The target is vertebrate ADP-ribosylation factor-like protein 11, a member of the ARF family of small GTPases. The site spans a stretch of β-sheet and a neighbouring helix, with aromatic side chains in the middle and several arginines around them.

Target sequence: VLTGFSNDPQETLHVVMVGLDSAGKTTVLYRLKLHEFVDSVPTIGFNAERVRLAGPGASRGPRCHLWDVGGQEKLRPLWRPYSRRADGLVFVVDSADAMRLDEARAELHRVTRLQENQGTPLLVIANKQDLPRALDVAEVQRRLALEELSASTPHHTQPACAITGEGLEEGMEQLHRMILKRRRRRKKKQ

The starting design, a helical minibinder of 86 residues: MVEKVGDQLLKIVRGAGIESPNEFFDYIDKNFTEEDAKEYREEGVSFDGLREVKEKVLKNEELSDSQLYILNYLPFLVNRKIWDNE

Modelled complex:
């Protein structure tokens, strides 16, 4: 339960958000930035924002440089160079699109197995939980085969609805904790 | 209606006084170190490739798939550089 006071205050987190097209990544980005729904508009393949995450209680949390990388198949090769130097990865999945979960599984394991991402904490946002066909967290975890992730990859699955913002703050808090734990471990080994 | 690629760049890259596509590329020329250039060269972005993308963006010409890859990668590097310096 350490606050930012016990860690390097004002540390900036570098977080890369990936996932298939239409999973809701841009909605997640702007909900975190603006605390409101913004109907996303495609750009040349990438959005980026600087956001302040919530801290304990009403306190300030860390700054987060959040990169929303395009999820269309031809843009997925960019996930590798974008994740270089990332403190954490966010993988956004459409919980209600069961037909694409095998595709999402393949891409999740491909990006997390990159050498650049060895040990990088992973937040899986099981998005669109407001939809009637949304699979619950346990089923999403099973379909994404998260138990097959390396023991060195800390991860958390967060049910969420990006349109309303539900679950997003909690998920980012879990990612932040995993990042801090990894940073402490790395400092001890220096 | 298709928005010019240069105008799309300006929606993504905010800061450091970059208000035109030409200023975006000028920022790279003026602010990227050899270490920055080594990073993007490892991803296949040559000096010639960067120059060709710049010329096409400024002339609003059609980009190849490999040139679109570069244009999706460079704004990430620029934003990261700007934000790390603030």
């Amino acid at each position: 339960v350490l606050t930012g006071f016990s860690n390097d205050p004002q540390e900036t987190l570098h977080v890369v958000m990936v996932g298939l097209d239409s999973a809701g990544k841009t909605t997640v980005l702007y909900r975190l930035k603006l605390h409101e729904f913004v109907d996303s508009v495609p750009t040349i393949g990438f959005n980026a924002e600087r956001v302040r995450l919530a801290g304990p209680g009403a306190s300030r949390g860390p700054r987060c440089h959040l990169w929303d990388v395009g999820g269309q198949e031809k843009l997925r090769p960019l996930w590798r160079p974008y994740s270089r130097r990332a403190d954490g990865l966010v993988f956004v999945v459409d919980s209600a699109d069961a037909m694409r979960l095998d595709e999402a599984r393949a891409e999740l394991h491909r990006v997390t197995r990159l050498q650049e991402n060895q040990g990088t904490p992973l937040l899986v946002i099981a998005n669109k939980q407001d939809l009637p066909r949304a699979l619950d967290v346990a089923e999403v975890q099973r379909r994404l085969a998260l138990e097959e992730l390396s023991a060195s990859t800390p991860h958390h699955t967060q049910p969420a609805c990006a349109i309303t913002g539900e679950g997003l703050e909690e998920g980012m808090e879990q990612l932040h904790r995993m990042i801090l734990k990894r940073r402490r471990r790395r400092k001890k080994k220096q | 209606m298709v928005e010019k690629v240069g105008d799309q760049l300006l929606k993504i890259v905010r800061g450091a006084g970059i208000e035109s596509p030409n200023e975006f590329f000028d920022y790279i020329d003026k602010n990227f170190t050899e270490e920055d250039a080594k990073e993007y060269r490892e991803e296949g972005v040559s000096f010639d490739g960067l120059r060709e993308v710049k010329e096409k963006v400024l002339k609003n010409e059609e980009l190849s798939d490999s040139q679109l890859y570069i244009l999706n990668y460079l704004p990430f590097l620029v934003n990261r550089k700007i934000w790390d310096n603030e």

The binder's fifth helix supplies most of the starting interface, lying across target Phe46 and Trp67 on the strands and target Leu78, Pro81 and Tyr82 on the helix. Its first helix touches target Ile44 and Phe46, while glutamates on its third pair with target Arg80, Arg84 and Arg85.

All structures and binding outcomes here are computer predictions, not measurements. Each round mutates the binder and is compared with the reference, the best design so far.

## Round 1: Position 76

Phe76→Lys is predicted to weaken binding greatly. In the reference, this fifth-helix phenylalanine sits among target Phe46, Trp67 and Tyr82. The mutant cannot be placed reliably on the target, so its contacts are unknown. A likely explanation is that this design depends on the ring to cover the aromatic patch, and a flexible, charged side chain cannot do that unaided.

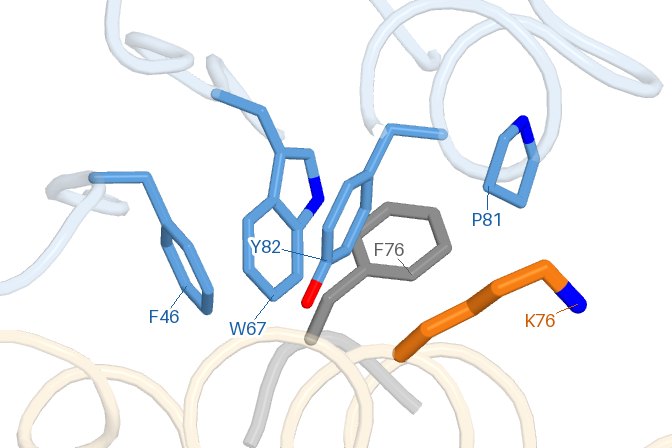
Phe76→Lys is shown with the old side chain in gray, the new one in orange, and target Phe46, Trp67, Pro81 and Tyr82 in blue. Throughout, dashed lines are the polar contacts of just the one model drawn; the discussion ignores those that don't recur across predictions.

## Round 2: Positions 76 and 86

With Phe76→Asp and Glu86→Leu, predicted binding is much weaker. The first mutation puts a short carboxylate where the ring meets the aromatic patch, and the second removes the binder's C-terminal salt bridge to target Arg50. No dependable model of the complex emerges. Burying an acid is probably costly, but the two effects cannot be separated.

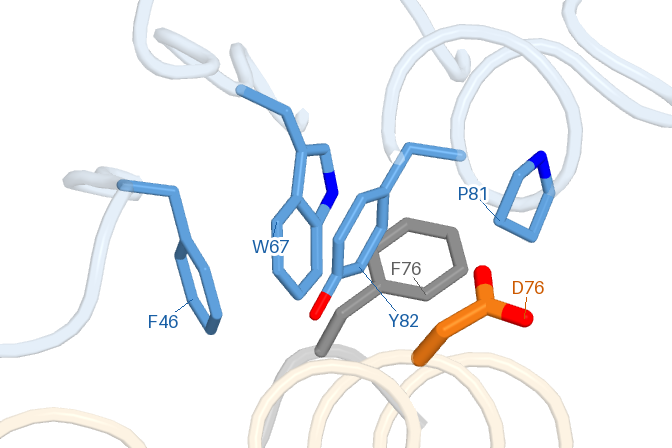
Phe76→Asp is shown beside target Phe46, Trp67, Pro81 and Tyr82.

## Round 3: Positions 69 and 72

Tyr69→Phe and Asn72→Met together decrease predicted affinity. On the reference's fifth helix, Tyr69 rests against target Pro77 and Leu78, and Asn72 hydrogen-bonds to the backbone of target Gly45. Both mutations remove polar groups, but the mutant's placement is too uncertain to show which change matters.

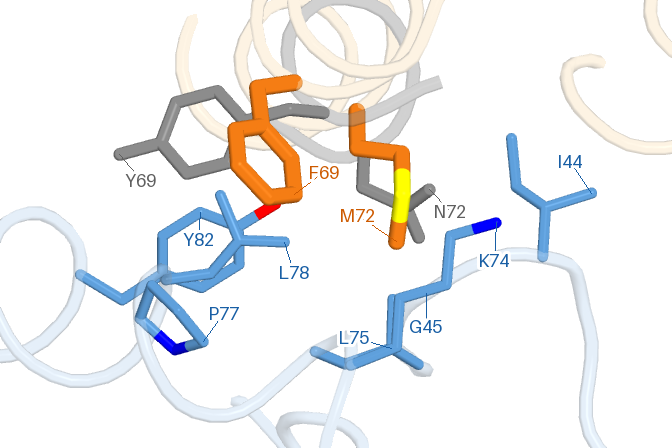
Tyr69→Phe and Asn72→Met appear with target residues including Gly45, Pro77, Leu78 and Tyr82.

## Round 4: Positions 69 and 72 again

Tyr69→Ile with Asn72→Leu leaves predicted binding about the same, and neither is kept. Ile69 touches target Leu75 and Leu78, leaving Pro77. Leu72 gives up the hydrogen bond to target Gly45 and adds packing against target Ile44, while its backbone still bonds to target Tyr82. New nonpolar contact may offset what is lost, which suggests that the Gly45 bond is replaceable.

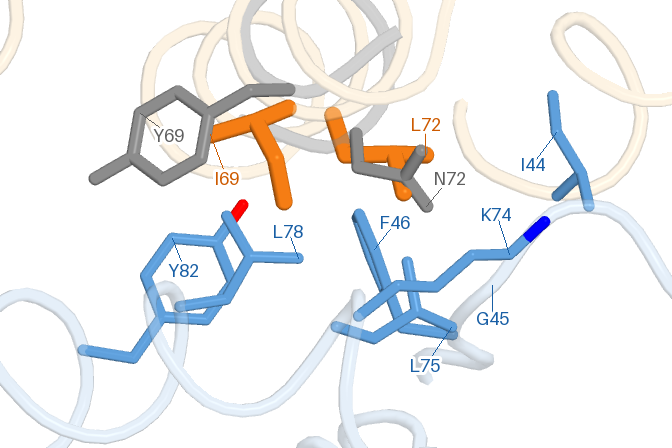
Tyr69→Ile and Asn72→Leu appear with target residues including Ile44, Gly45, Leu75 and Leu78.

## Round 5: Position 43

The modelled interaction gets weaker with Glu43→Trp. The glutamate, on the third helix, forms salt bridges with target Arg80 and Arg84 and leans on target Pro81. The mutant's binding geometry is unresolved, but a bulky neutral ring cannot supply that charge pairing, which plausibly explains the loss.

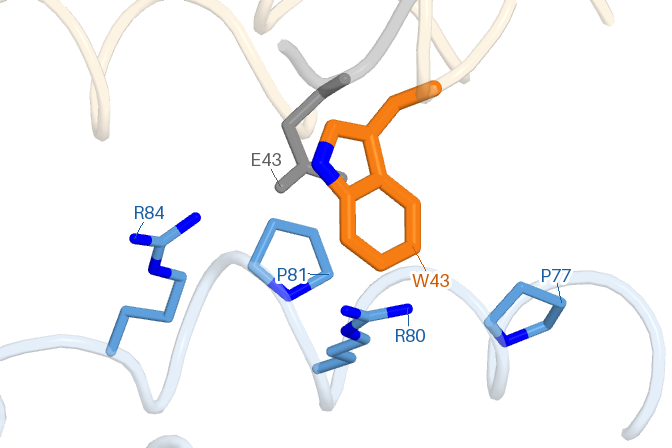
Glu43→Trp is drawn with target Pro77, Arg80, Pro81 and Arg84.

## Round 6: Positions 14 and 68

Predicted affinity is essentially unchanged by Arg14→Lys and Leu68→Ile, so the reference stays. Neither original residue has a steady contact with the target. Lys14, on the first helix, gains a salt bridge to target Glu49; on the fifth, Ile68 grazes target Ile44 and Asn72 picks up target Leu75. Such peripheral contacts may be worth little, since water competes well for exposed charges.

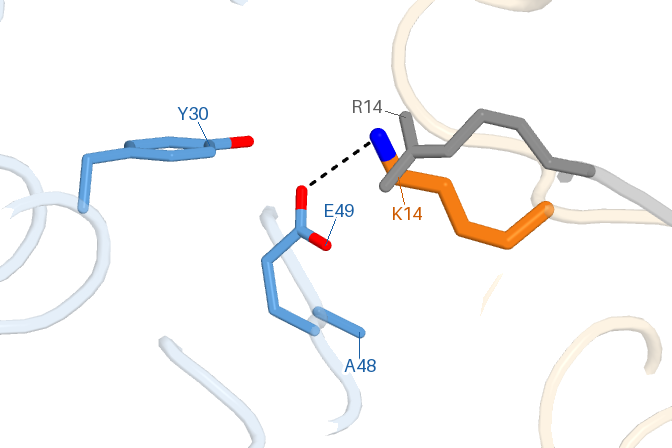
Arg14→Lys is drawn with target Tyr30, Ala48 and Glu49.

## Round 7: Position 76

Phe76→His makes predicted binding weaker. Histidine keeps a flat ring at the position facing target Phe46, Trp67 and Tyr82, but it is smaller and more polar. The loss is milder than with lysine in round 1, perhaps because the ring partly substitutes, although there is no trustworthy structure to confirm this.

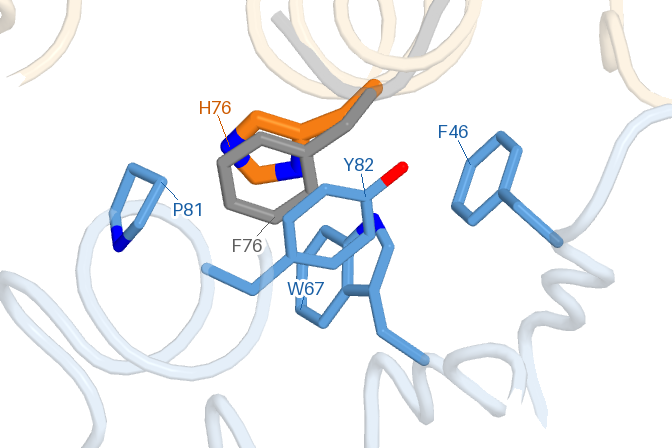
Phe76→His, with the variant laid onto the earlier design's pose, is shown beside target Phe46, Trp67, Pro81 and Tyr82.

## Round 8: Positions 72 and 86

Asn72→Met and Glu86→Ala are predicted to weaken binding. Methionine cannot repeat the hydrogen bond to target Gly45, alanine cannot pair with target Arg50, and the binder finds no well-defined position. Both designs carrying Met72 lose ground, as do both lacking Glu86, but neither change is tested alone.

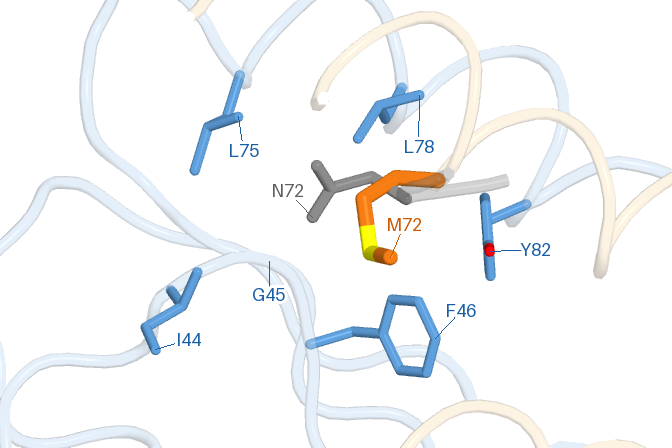
Asn72→Met is shown among target Ile44, Gly45, Phe46, Leu75, Leu78 and Tyr82.

## Round 9: Positions 79 and 84

With Asn79→Ile and Asp84→Glu, predicted binding is stronger, and this design becomes the reference. Both lie on the fifth helix. Asn79 only brushes target Phe46 and Ala48, whereas Ile79 packs against target Phe46 and Trp67. Asp84 skims target His14 and His65, whereas the longer Glu84 reaches a salt bridge with target Arg85. Better nonpolar cover for the aromatic patch and a new charge pair could each contribute.

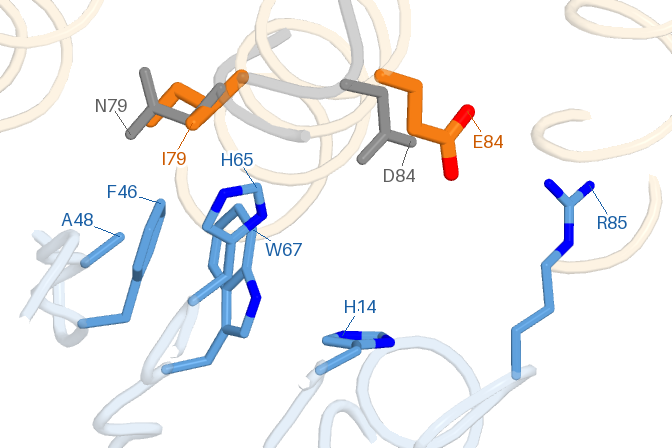
Asn79→Ile and Asp84→Glu appear with target His14, Phe46, Ala48, His65, Trp67 and Arg85.

## Round 10: Positions 42 and 83

Predicted affinity decreases with Glu42→Asp and Trp83→Tyr. On the third helix, Glu42 pairs with target Arg84, while the shorter aspartate makes no lasting contact. On the fifth, Trp83 spreads over target Ala48, Glu49, Arg50, His65 and Trp67, and tyrosine no longer reaches Ala48 or Glu49. Both mutations keep the chemical class but reduce reach, a likely source of the loss.

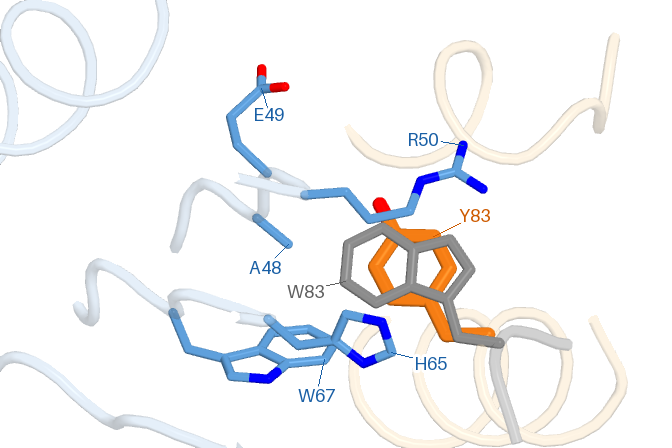
Trp83→Tyr is shown against target Ala48, Glu49, Arg50, His65 and Trp67.

## Round 11: Positions 8 and 9

Gln8→Ser and Leu9→Arg weaken the modelled interaction. On the first helix, Gln8 packs against target Ile44, which serine scarcely reaches; position 9 only grazes that residue before and after. Binder Arg80 also loses its contact with target Trp67. Thinner packing may be responsible, though the added charge could matter too.

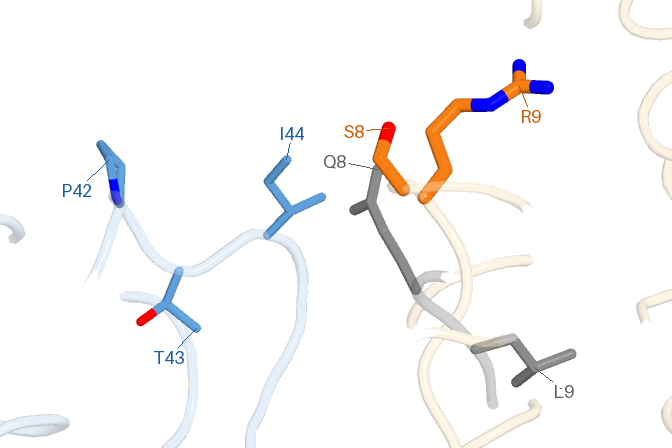
Gln8→Ser and Leu9→Arg are drawn with target Pro42, Thr43 and Ile44.

## Round 12: Positions 9 and 71

After Leu9→Phe and Leu71→Asp, predicted binding is weaker. Both leucines, on the first and fifth helices, lightly touch target Ile44, and neither replacement holds a target contact. Elsewhere, binder Gln8 and Ile12 lose their packing on target Ile44 and Phe46, and binder Asp65 loses a salt bridge to target Lys74. These scattered losses suggest that the helices shift.

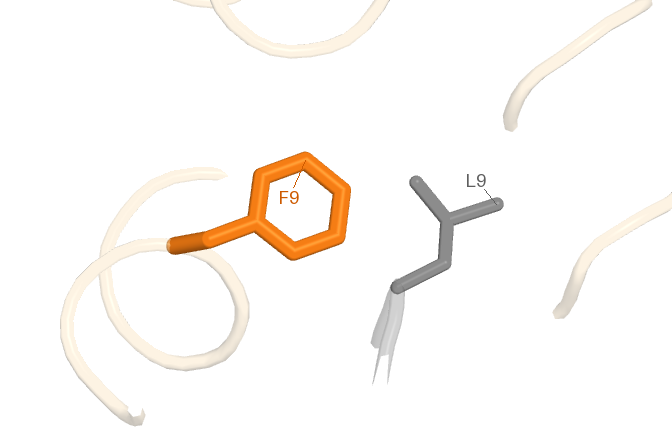
Leu9→Phe is shown with the old binder laid onto the new pose and no target residue near enough to draw.

## Round 13: Positions 12 and 76

Ile12→Gln and Phe76→Lys are predicted to strengthen binding, and both enter the reference. Gln12, on the first helix, keeps contact with target Phe46 but lets go of Ile44. Lys76 leaves target Phe46, still lies against target Trp67 and Tyr82, and adds a hydrogen bond to the backbone of target Pro81. Binder Tyr73 and Arg80 lose contact with target Leu78 and Trp67, respectively.

The same lysine is very damaging in round 1, so context matters. One interpretation is that Ile79 now covers target Phe46 and Trp67, freeing lysine to pack with its hydrocarbon stem and bond with its amino tip. Binder Gln12 and Glu84 also differ from that round, however, so the cause is not isolated.

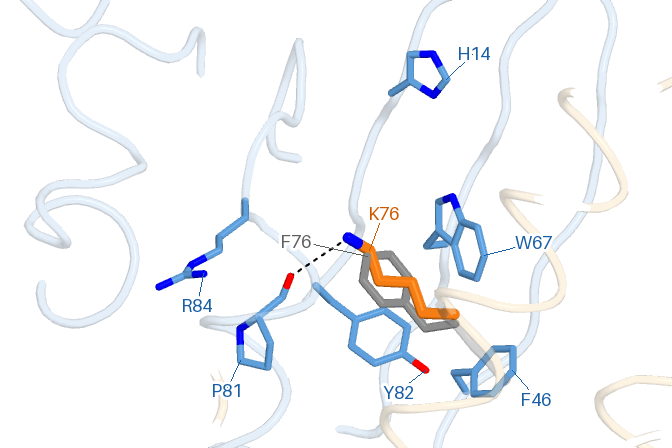
Phe76→Lys appears with target His14, Phe46, Trp67, Pro81, Tyr82 and Arg84.

## Round 14: Position 73

Tyr73→Leu decreases predicted affinity. The tyrosine, on the fifth helix, rests on target Pro81, and leucine keeps that contact while adding target Leu78. The contacts do not explain this loss.

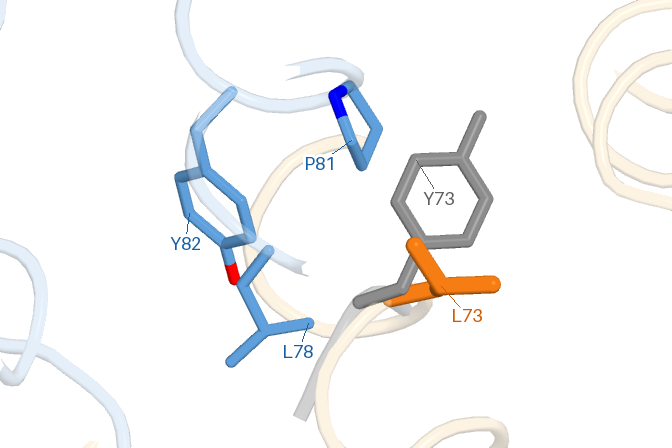
Tyr73→Leu is drawn with target Leu78, Pro81 and Tyr82.

## Round 15: Position 51

The modelled interaction gets far weaker with Arg51→Glu. This fourth-helix arginine has no steady target contact, yet the mutant cannot be positioned with confidence. Direct contacts offer no explanation. Reversing the charge might disturb the binder's own fold.

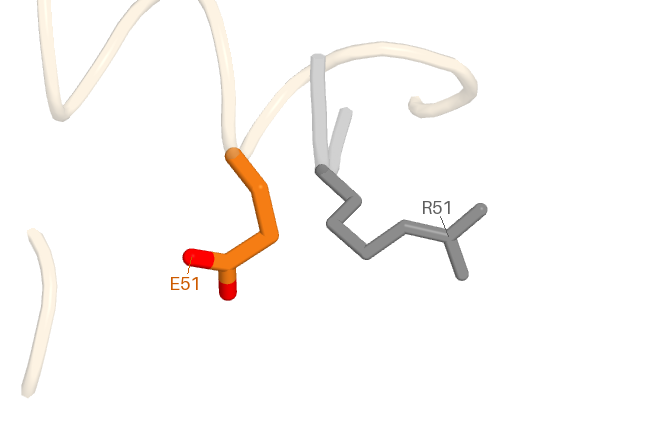
Arg51→Glu is shown with no target residue close enough to draw.

## Round 16: Positions 69 and 83

Tyr69→Lys with Trp83→Tyr is predicted to weaken binding sharply. The original rings hold opposite ends of the fifth helix against the target, Tyr69 on target Pro77 and Leu78, and Trp83 on the strands. No reliable arrangement is found for the mutant. Disturbing both ends may unseat the helix; Tyr83 also features in the loss of round 10, but is never tried alone.

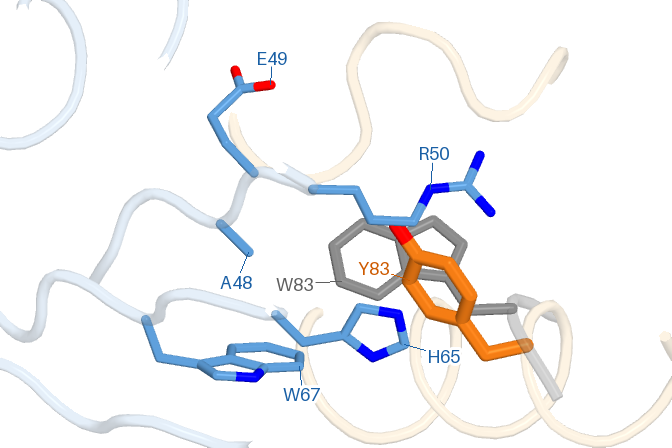
Trp83→Tyr, with the variant laid onto the earlier design's pose, is shown beside target Ala48, Glu49, Arg50, His65 and Trp67.

## Round 17: Position 73

Tyr73→Val increases predicted affinity and is kept. Valine rests on target Pro81 as tyrosine does, and the differences appear elsewhere. Binder Tyr69 gains a hydrogen bond to the backbone of target Pro77, and the backbone of binder Glu39 gains one to target Arg84. Binder Glu42 switches from target Arg84 to target Arg80, while binder Gln8 leaves target Ile44. Since leucine does not help here, the benefit may come from valine's more compact shape letting its neighbours settle.

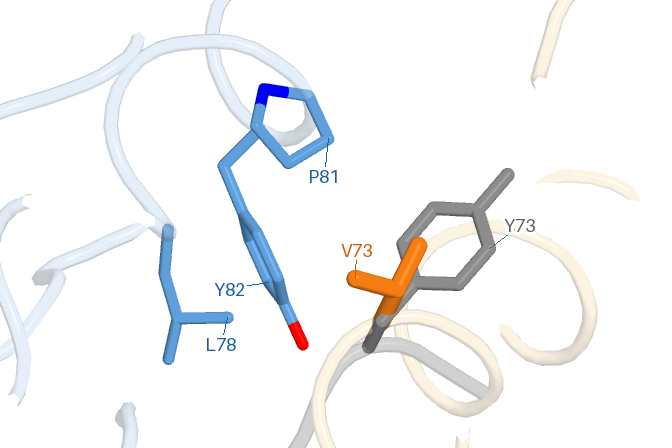
Tyr73→Val is drawn with target Leu78, Pro81 and Tyr82.

## What the predictions favor

The best design comes from round 17 and carries Ile12→Gln, Tyr73→Val, Phe76→Lys, Asn79→Ile and Asp84→Glu. Its predicted binding is much stronger than that of the starting design, and its interface is modelled with confidence.

Final sequence: MVEKVGDQLLKQVRGAGIESPNEFFDYIDKNFTEEDAKEYREEGVSFDGLREVKEKVLKNEELSDSQLYILNVLPKLVIRKIWENE

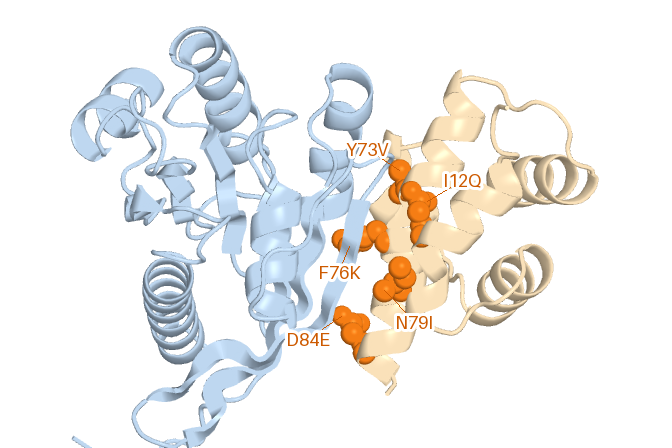
The whole final complex is shown with the target in pale blue, the binder in pale orange, and side chains that differ from the start as orange spheres.

The predictions favor a helix that keeps target Phe46 and Trp67 under nonpolar cover, here from binder Pro75 and Ile79, with Gln12 alongside. In that setting, binder Lys76 can lie along target Trp67 and Tyr82 and hydrogen-bond to the target backbone. At one end of the helix, binder Tyr69, Asn72 and a compact Val73 fit against target Pro77, Leu78 and Pro81, although isoleucine and leucine together are tolerated at 69 and 72 in the starting design. At the other, the broad ring of binder Trp83 spans the strands. Around this core, the target's arginines are best met by acids with enough reach: binder Glu39, Glu42, Glu43 and Glu86.

The predictions disfavor a polar residue at binder position 76 without other cover for the aromatic patch, tryptophan at 43, leucine at 73 and charge reversal at 51. Paired mutations also argue, less directly, against shrinking Trp83, shortening Glu42, removing Glu86, placing lysine at 69 or methionine at 72, and disturbing binder positions 8, 9 and 71.